# Point mutations in a nanobody modelled against alpha-acetolactate decarboxylase

Target, alpha-acetolactate decarboxylase from Flavobacteriales: MRSLGILAAISLLLSSCSKSINSTEVYPVSAMKKVMMGEDLSQNIKWDTLNKDFLFAVAPLGRIEGEVTIIDGEMFVSSVGEDQAVIINNSWDITSPFAVYTFVENWTTYKHNLSISSEDELQEQIELIAEAHGYDLDNDAFAFRLKGHFNQLDYHIISKPKDEQEHNHELHKKAKKHYYLTDVDGELIGFYSRNHEGIFTHKGSYVHVHFVSSNKDHAGHIENLEINAKVEILLPTK

Starting nanobody (VHH), numbered sequentially along the chain: DVQLVESGGGLVQPGGSLRLSCAASESSLIENFRAWYRQGPGEQRELVAVIFDDDDTIYADSVKGRFTISRDNAKNMVYLLMSNLRPEDTAVYYCNRTSPDPWGQGTQVTVSS

In silico complex, binder last:
């Protein structure tokens, strides 16, 4: 039957489509610039409504009061407790005003000994590996992961005071709480695009990258890093 | 302002060889120039070869087995040795870290009988 035989034709099309459509697509929600400048603070995504299978995401938490990091369907909500302690919880009953997310079942691993001492150098290495493996840097938006040992990993958790009603770039910058790690193992989850500055990457950058430590007691938006080690860089299988 | 100087291009017969060279105007910056690109007539610029910090290399399928990227940090040079050249290798060749960084003028390679 043509309509049920569609399963066989759809299987061929799904196999072809999943190789060409599924593995690299990213989904922006709202825009970083609008949110961080205070122009749109609507909660534009409810995380408990998404399929968790193969989900990867980076976002701020709710009313700019933490960071959201999702790695392979595992939620890390990081926030700032008393004495600037890092609090990690796994609740899906949360929202974000902007986000970028993807669903990636299959990742290809590239192992290299790398020397990286900045986010800009990280971006360069991701660009080299991605372009060498068939990504079109000018037109593709894609997720990437890096697993390894960090000689240094600096990150922030954005944490506006609950009673602060004013929203602007300078207040949001002052709301960042900084953490400085040395000799830590962990994973980066990041999103690359040349076409999403101010949407899900900061102006002047093509990446938006979060970190989760291997013992899962640190998570947030990276500020700086140092790597001089063999690492695994993972890209969606095309 | 970093200037990239590609050299070593020219006219060569099919099956011939050329070695391209890349120098940066500041020697400390050449360590960041790890790739060769090419742009054929009417085509977009494409990646040809990459050399990583650990000297691992990746090549475009069209040049694999014929081209070799290498570097000499003491001379602040990155090289592309091209062997068994074909007419379809005709292009302007550029070195760079990644696109869309500032590009040099490139060096023309013409493979023609």
């Amino acid at each position: 039957m043509r309509s049920l035989g569609i399963l066989a034709a759809i299987s061929l099309l799904l196999s072809s489509c999943s190789k060409s459509i599924n593995s690299t697509e990213v989904y922006p929600v709202s825009a970083m610039k609008k949110v961080m400048m205070g122009e749109d603070l609507s909660q534009n995504i409810k995380w408990d409504t998404l399929n968790k299978d193969f989900l990867f995401a980076v976002a701020p938490l709710g009313r700019i009061e933490g960071e959201v990091t999702i790695i392979d369907g595992e939620m890390f909500v990081s926030s700032v407790g008393e004495d600037q302690a890092v609090i990690i919880n796994n609740s899906w009953d949360i929202t974000s005003p902007f986000a970028v997310y993807t669903f990636v079942e299959n990742w290809t691993t590239y192992k290299h000994n790398l020397s990286i001492s900045s986010e800009d150098e990280l971006q360069e290495q991701i660009e080299l590996i991605a372009e060498a493996h068939g990504y079109d840097l000018d037109n593709d938006a894609f997720a990437f992961r890096l697993k390894g040992h960090f000689n240094q990993l600096d990150y922030h958790i954005i944490s506006k005071p609950k009673d602060e009603q004013e929203h602007n770039h300078e207040l949001h910058k002052k709301a960042k709480k900084h953490y400085y790690l040395t000799d830590v193992d962990g994973e980066l989850i990041g999103f690359y695009s040349r076409n999403h500055e101010g949407i899900f990457t900061h102006k002047g950058s093509y990446v938006h990258v979060h970190f989760v430590s291997s013992n899962k007691d640190h998570a947030g938006h990276i500020e700086n890093l140092e790597i001089n080690a063999k690492v695994e860089i993972l890209l969606p299988t095309k | 302002d970093v200037q990239l100087v590609e050299s070593g291009g020219g006219l060569v017969q099919p099956g011939g060889s050329l070695r391209l060279s890349c120098a940066a105007s500041e020697s400390s910056l050449i360590e960041n120039f790890r790739a060769w690109y090419r742009q054929g007539p009417g085509e977009q610029r494409e990646l040809v070869a990459v050399i990583f910090d650990d000297d691992d290399t990746i090549y475009a399928d069209s040049v694999k087995g014929r081209f070799t990227i290498s570097r000499d940090n003491a001379k602040n040079m990155v090289y592309l040795l091209m062997s068994n050249l074909r007419p379809e290798d005709t292009a302007v060749y550029y070195c760079n870290r990644t696109s869309p960084d500032p590009w040099g003028q490139g060096t023309q390679v013409t493979v023609s009988s």

All structures and outcomes reported here were predicted by a structural model and, although plausible, were not verified by experiment.

Trial 1. P100L, in CDR3, gave a much higher predicted affinity than the starting design. Pro100 had rested against target Tyr206, whereas leucine lay against target Leu137 and Arg194, and the nanobody settled into a different position. Binder Arg34 reached target Leu128, and binder Asp53 and Asp54 formed hydrogen bonds to target Gln125 and His112, respectively. Binder Leu47 and Ile58 lost their respective contacts with target Glu131 and Ala132. Leucine probably suited the nonpolar surface of Leu137 and the aliphatic stem of Arg194, although the new hydrogen bonds may also have contributed. This variant became the reference, the design on which further mutations were made and against which they were compared.

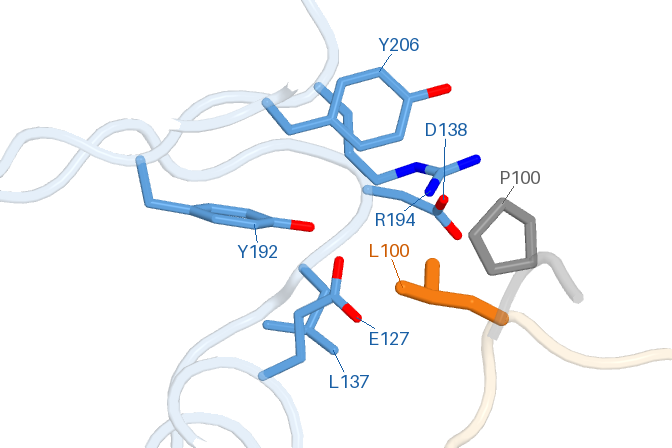
P100L, with the old side chain in gray, the new one in orange, and target residues including Leu137, Arg194 and Tyr206 in blue. Here and below, any dashes link polar atoms that lie close in one sampled model; some don't hold up in repeat predictions, and the text doesn't count them.

Trial 2. D53F, in CDR2, was disfavored by the calculation. The hydrogen bond from Asp53 to target Gln125 gave way to a contact between the phenylalanine and target Ser115, and binder Arg34 separated from target Leu128. A phenyl ring cannot replace a carboxylate as a hydrogen-bond acceptor, and contact with a small polar serine was probably poor compensation. The mutation was not kept.

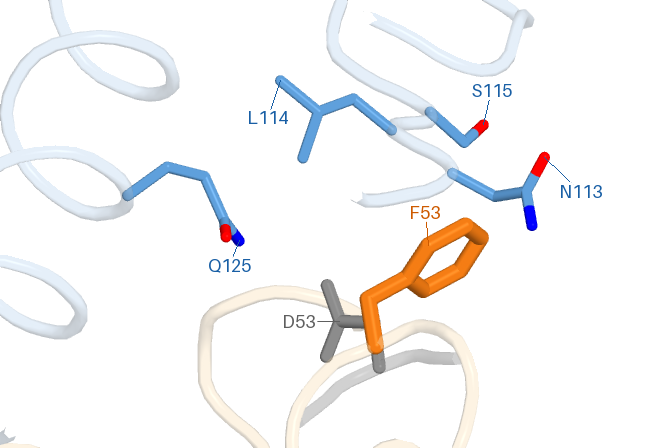
D53F beside target Asn113, Leu114, Ser115 and Gln125.

Trial 3. With L100Y, the modelled interaction became much weaker. Leu100 had sat against target Leu137 and Arg194, but the tyrosine variant could not be placed reliably, so its contacts were unknown. A rigid aromatic ring with a hydroxyl tip may have been too large or too polar for the space that leucine occupied. Leu100 was retained.

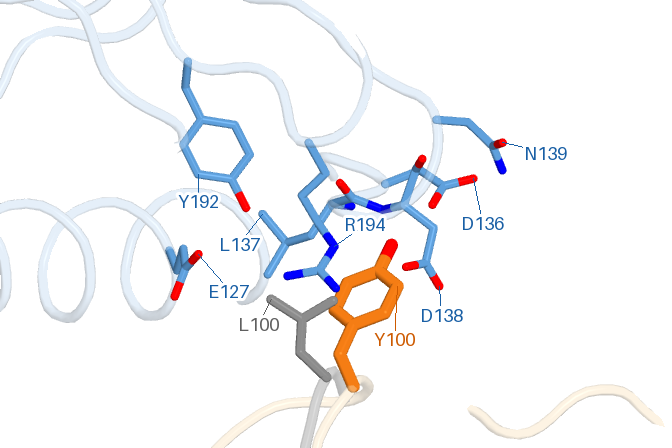
L100Y, with the variant superimposed on the reference pose, near target Glu127, Leu137, Tyr192 and Arg194.

Trial 4. Predicted affinity was far lower with D54N, in CDR2. Asp54 had lain against target His112 and Asn113, hydrogen bonding to the histidine and to the asparagine backbone. The variant yielded no dependable binding geometry. Because asparagine has nearly the same shape as aspartate, the likely cause was the loss of negative charge or the replacement of an accepting oxygen by a donating amide group. The reference was unchanged.

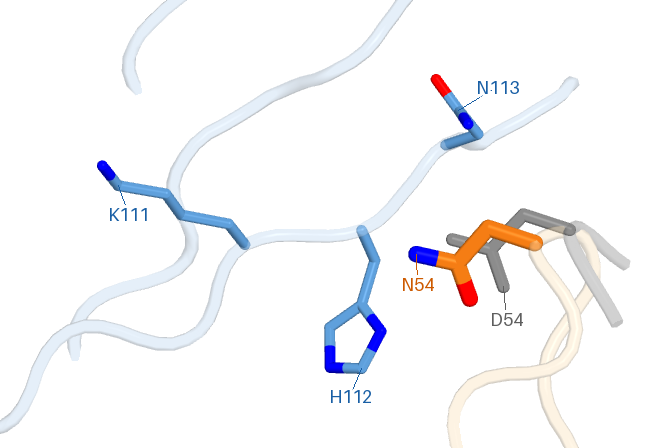
D54N with target Lys111, His112 and Asn113.

Trial 5. F33P, in CDR1, was favored by the calculation. Phe33 had made no consistent contact with the target, whereas proline fitted against target Leu114 and Leu128 and formed a hydrogen bond from its backbone to target Gln125. The nanobody moved, bringing its Asn32 against target Leu114 and Ser115, with a hydrogen bond to the serine backbone. In exchange, binder Arg34 and Phe52 drew back from target Leu128, and Phe52 also left target Ile129. The compact proline ring, which restricts backbone rotation, may have held CDR1 in a shape that could approach the target strand and helix together. F33P was carried forward, making P100L+F33P the reference.

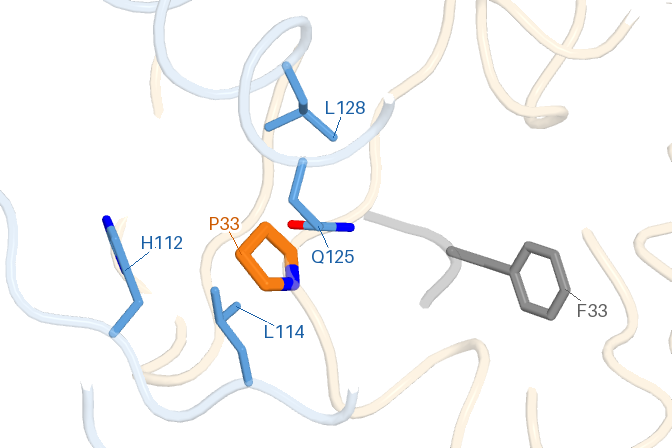
F33P, with the earlier binder superimposed on the new pose, among target His112, Leu114, Gln125 and Leu128.

Trial 6. D53F, repeated on this reference, greatly weakened the modelled interaction. Asp53 by now had a different role from that in trial 2: it lay against target His112 and Asn113 and hydrogen bonded to the histidine and the asparagine backbone, as binder Asp54 had done earlier. Phenylalanine instead met target Ser115, and the nanobody was displaced. Binder Asn32 lost its hold on target Leu114 and Ser115, while binder Phe52 gained contact with target Ile129 and binder Asp54 with target Asn113. The larger penalty plausibly reflected the disruption of hydrogen bonds from both CDR1 and CDR2 to the target strand. The mutation was discarded.

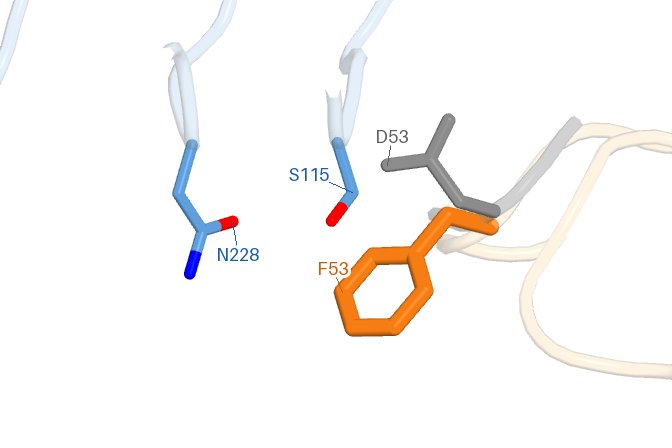
D53F, with the earlier binder superimposed on the new pose, near target Ser115 and Asn228.

Trial 7. R34H, in CDR1, was strongly disfavored by the calculation. Arg34 had only grazed target Gln125 and Leu128, and histidine made no persistent contact. Nearby, binder Asn32 lost its packing against target Leu114 and Ser115, and the backbone of binder Pro33 lost its hydrogen bond to target Gln125. Binder Val50 and Ile58 gained contacts with target Ala132 and His133, respectively. The light contacts of the arginine did not account for so large an effect, which suggested a role in positioning its CDR1 neighbors. Arg34 was retained.

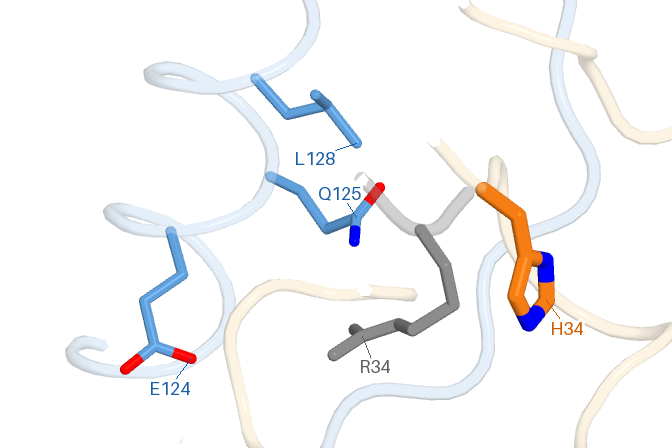
R34H with target Glu124, Gln125 and Leu128.

Trial 8. With D56S, in CDR2, predicted affinity was higher. Neither aspartate nor serine engaged the target consistently. Elsewhere, binder Pro33 gained packing against target Gln125, and Arg45 of the binder framework came close to target Arg194, a pairing of like charges that would ordinarily be unfavorable. These contacts did not clearly explain the gain, which may have arisen indirectly from a change in loop shape or charge. The reference became P100L+F33P+D56S.

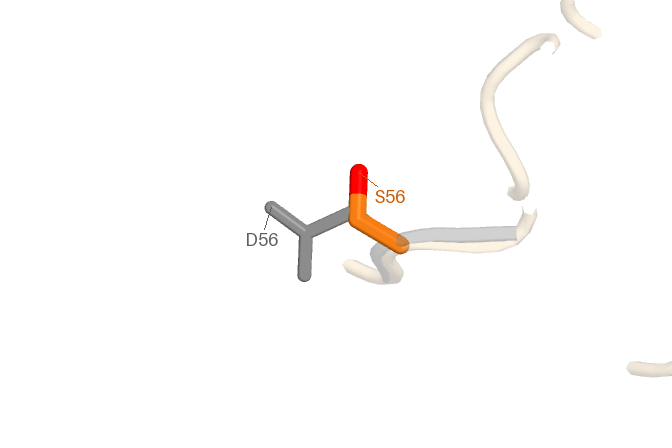
D56S, with no target residue near enough to be drawn.

Trial 9. D53F, now made in the presence of Ser56, lowered predicted affinity sharply. Phenylalanine remained against target Asn113 but lacked the aspartate's hydrogen bonds to that residue's backbone and to target His112. The nanobody changed position, its Ile58 reaching target His133 and its Asn32 again parting from target Leu114 and Ser115. The serine at position 56 had apparently made Asp53 no easier to replace, and the reference stood.

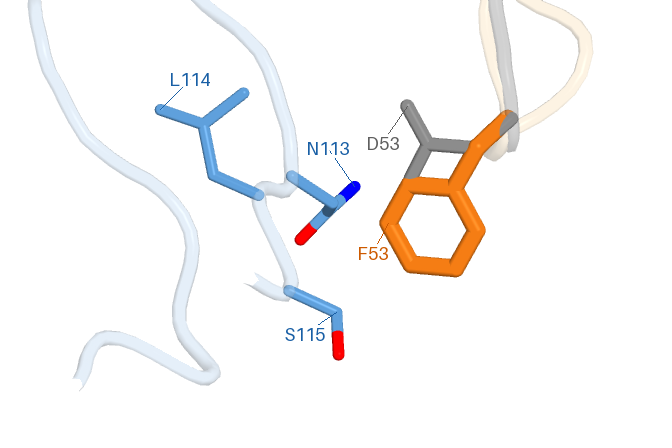
D53F, with the earlier binder superimposed on the new pose, beside target Asn113, Leu114 and Ser115.

Trial 10. D53L made the modelled interaction much weaker. Leucine contacted target Asn113 and Leu114, but the hydrogen bonds of Asp53 were gone. In the rearranged complex, binder Asn32 left target Leu114, binder Pro33 lost its hydrogen bond to target Gln125, and a salt bridge present in the reference between binder Arg34 and target Glu124 was broken. Binder Tyr37 gained a hydrogen bond to target Glu131, and binder Phe52 and Ile58 reached target Ile129 and His133, respectively. Since aliphatic and aromatic replacements were both disfavored, the missing carboxylate was the likely common cause, although added bulk could not be excluded. Asp53 was kept.

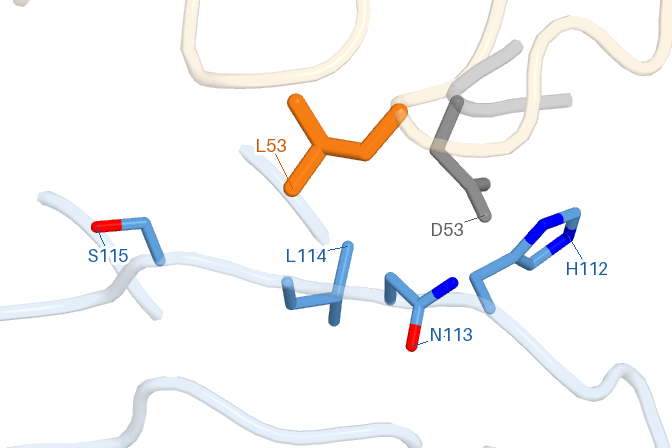
D53L with target His112, Asn113, Leu114 and Ser115.

Trial 11. R97K, in CDR3, left predicted affinity essentially unchanged. Arg97 had formed a salt bridge with target Glu124 in the starting design, but in the reference it made only marginal contact with that residue, as did lysine. Binder Pro33 lost its packing against target Gln125 at no evident cost. An exchange that preserved the positive charge was presumably tolerated because the position had become peripheral. The mutation was not adopted.

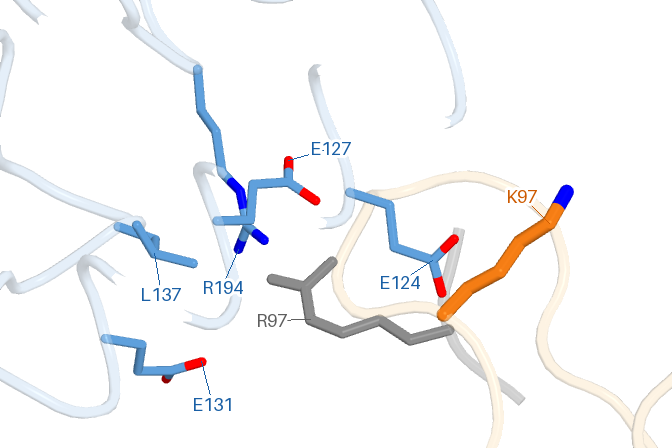
R97K near target Glu124, Glu127, Glu131, Leu137 and Arg194.

Trial 12. For A35M, in CDR1, predicted affinity was much lower. Alanine and methionine both contacted target Leu128, but the nanobody sat differently with the longer side chain. Binder Pro33 lost its contact with target Leu114 and its hydrogen bond to target Gln125, and binder Arg34 no longer paired with target Glu124. New contacts from binder Phe52 to target Leu128, Ile129 and Ala132 did not make up the difference. Methionine probably acted as a wedge where a methyl group had allowed CDR1 to lie close to the helix. Ala35 was retained.

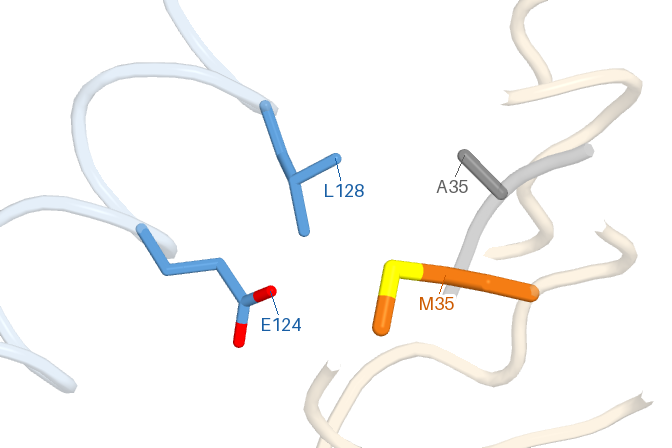
A35M with target Glu124 and Leu128.

Trial 13. P33D was heavily disfavored by the calculation. Pro33 had nestled among target Leu114, Gln125 and Leu128, with its backbone hydrogen bonded to the glutamine, and no trustworthy arrangement was obtained with aspartate. A carboxylate would be costly to bury beside leucines, and the loop would also have lost the restraint of proline. Either effect could have contributed. The reference kept Pro33.

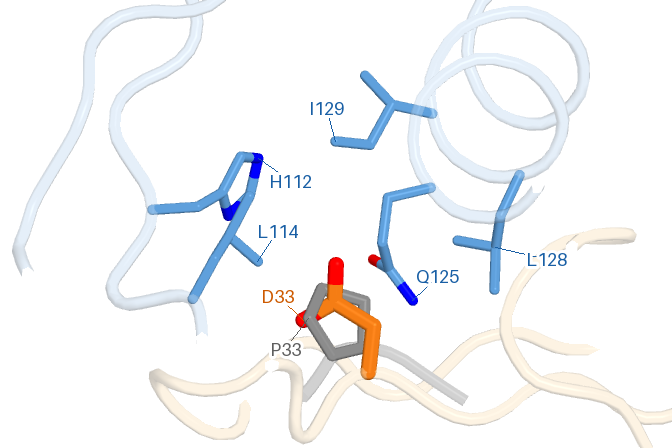
P33D, with the variant superimposed on the reference pose, among target His112, Leu114, Gln125, Leu128 and Ile129.

Trial 14. The modelled interaction became weaker with E31D, in CDR1. Both acidic side chains merely brushed target Asn113. However, binder Pro33 lost its packing and hydrogen bond with target Gln125, and the salt bridge from binder Arg34 to target Glu124 disappeared. Binder Asp53 gained a hydrogen bond to target Asn113, and binder Leu100 reached target Asp120. The contacts at position 31 itself did not explain the result, though shortening the side chain may have altered the loop conformation. The mutation was not kept.

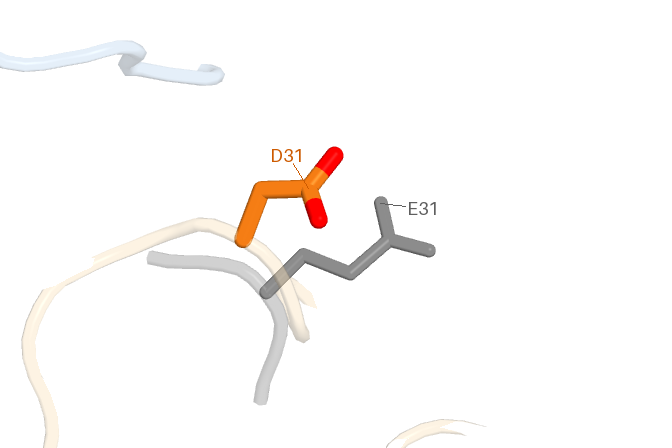
E31D, shown without target residues because none lay close enough to be drawn.

The best design overall was P100L+F33P+D56S. Its predicted affinity was far higher than that of the starting nanobody, and its interface was modelled with moderate confidence.

Final sequence: DVQLVESGGGLVQPGGSLRLSCAASESSLIENPRAWYRQGPGEQRELVAVIFDDDSTIYADSVKGRFTISRDNAKNMVYLLMSNLRPEDTAVYYCNRTSLDPWGQGTQVTVSS

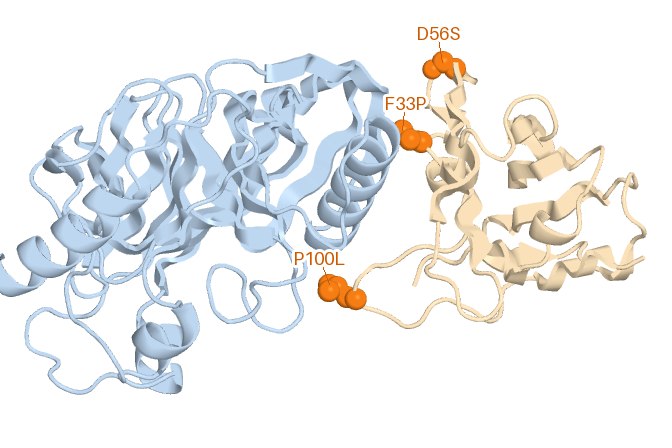
The whole final complex, with the target in pale blue, the binder in pale orange, and the side chains introduced by P100L+F33P+D56S as orange spheres.

The predictions favored a binder whose CDR1 lay close against the target strand spanning His112 to Ser115 and the helix bearing Glu124, Gln125 and Leu128. In that loop, Asn32 hydrogen bonded to the backbone of target Ser115, a compact proline at 33 covered target Leu114 and Leu128, Arg34 paired with target Glu124, and a small alanine at 35 left room for target Leu128. In CDR2, aspartate was preferred at 53 for hydrogen bonding to target His112 and the Asn113 backbone, and it was also preferred at 54 when that position held the same role. Serine was favored over aspartate at 56, for unclear reasons. At 100, leucine was preferred to proline or tyrosine, although its partners changed along the way and it ended against target Gln123, Gly204, Ser205 and Tyr206. Binder Leu47, Val50, Phe52 and Ile58 supplied further packing but were not varied.

The calculation disfavored large hydrophobic residues at binder position 53, phenylalanine or aspartate at 33, histidine at 34 and methionine at 35. Even the conservative D54N and E31D lowered predicted affinity, whereas lysine was tolerated at 97. Wherever a mutation broke the hydrogen bonds from CDR1 to the target, contacts gained elsewhere did not restore the modelled interaction.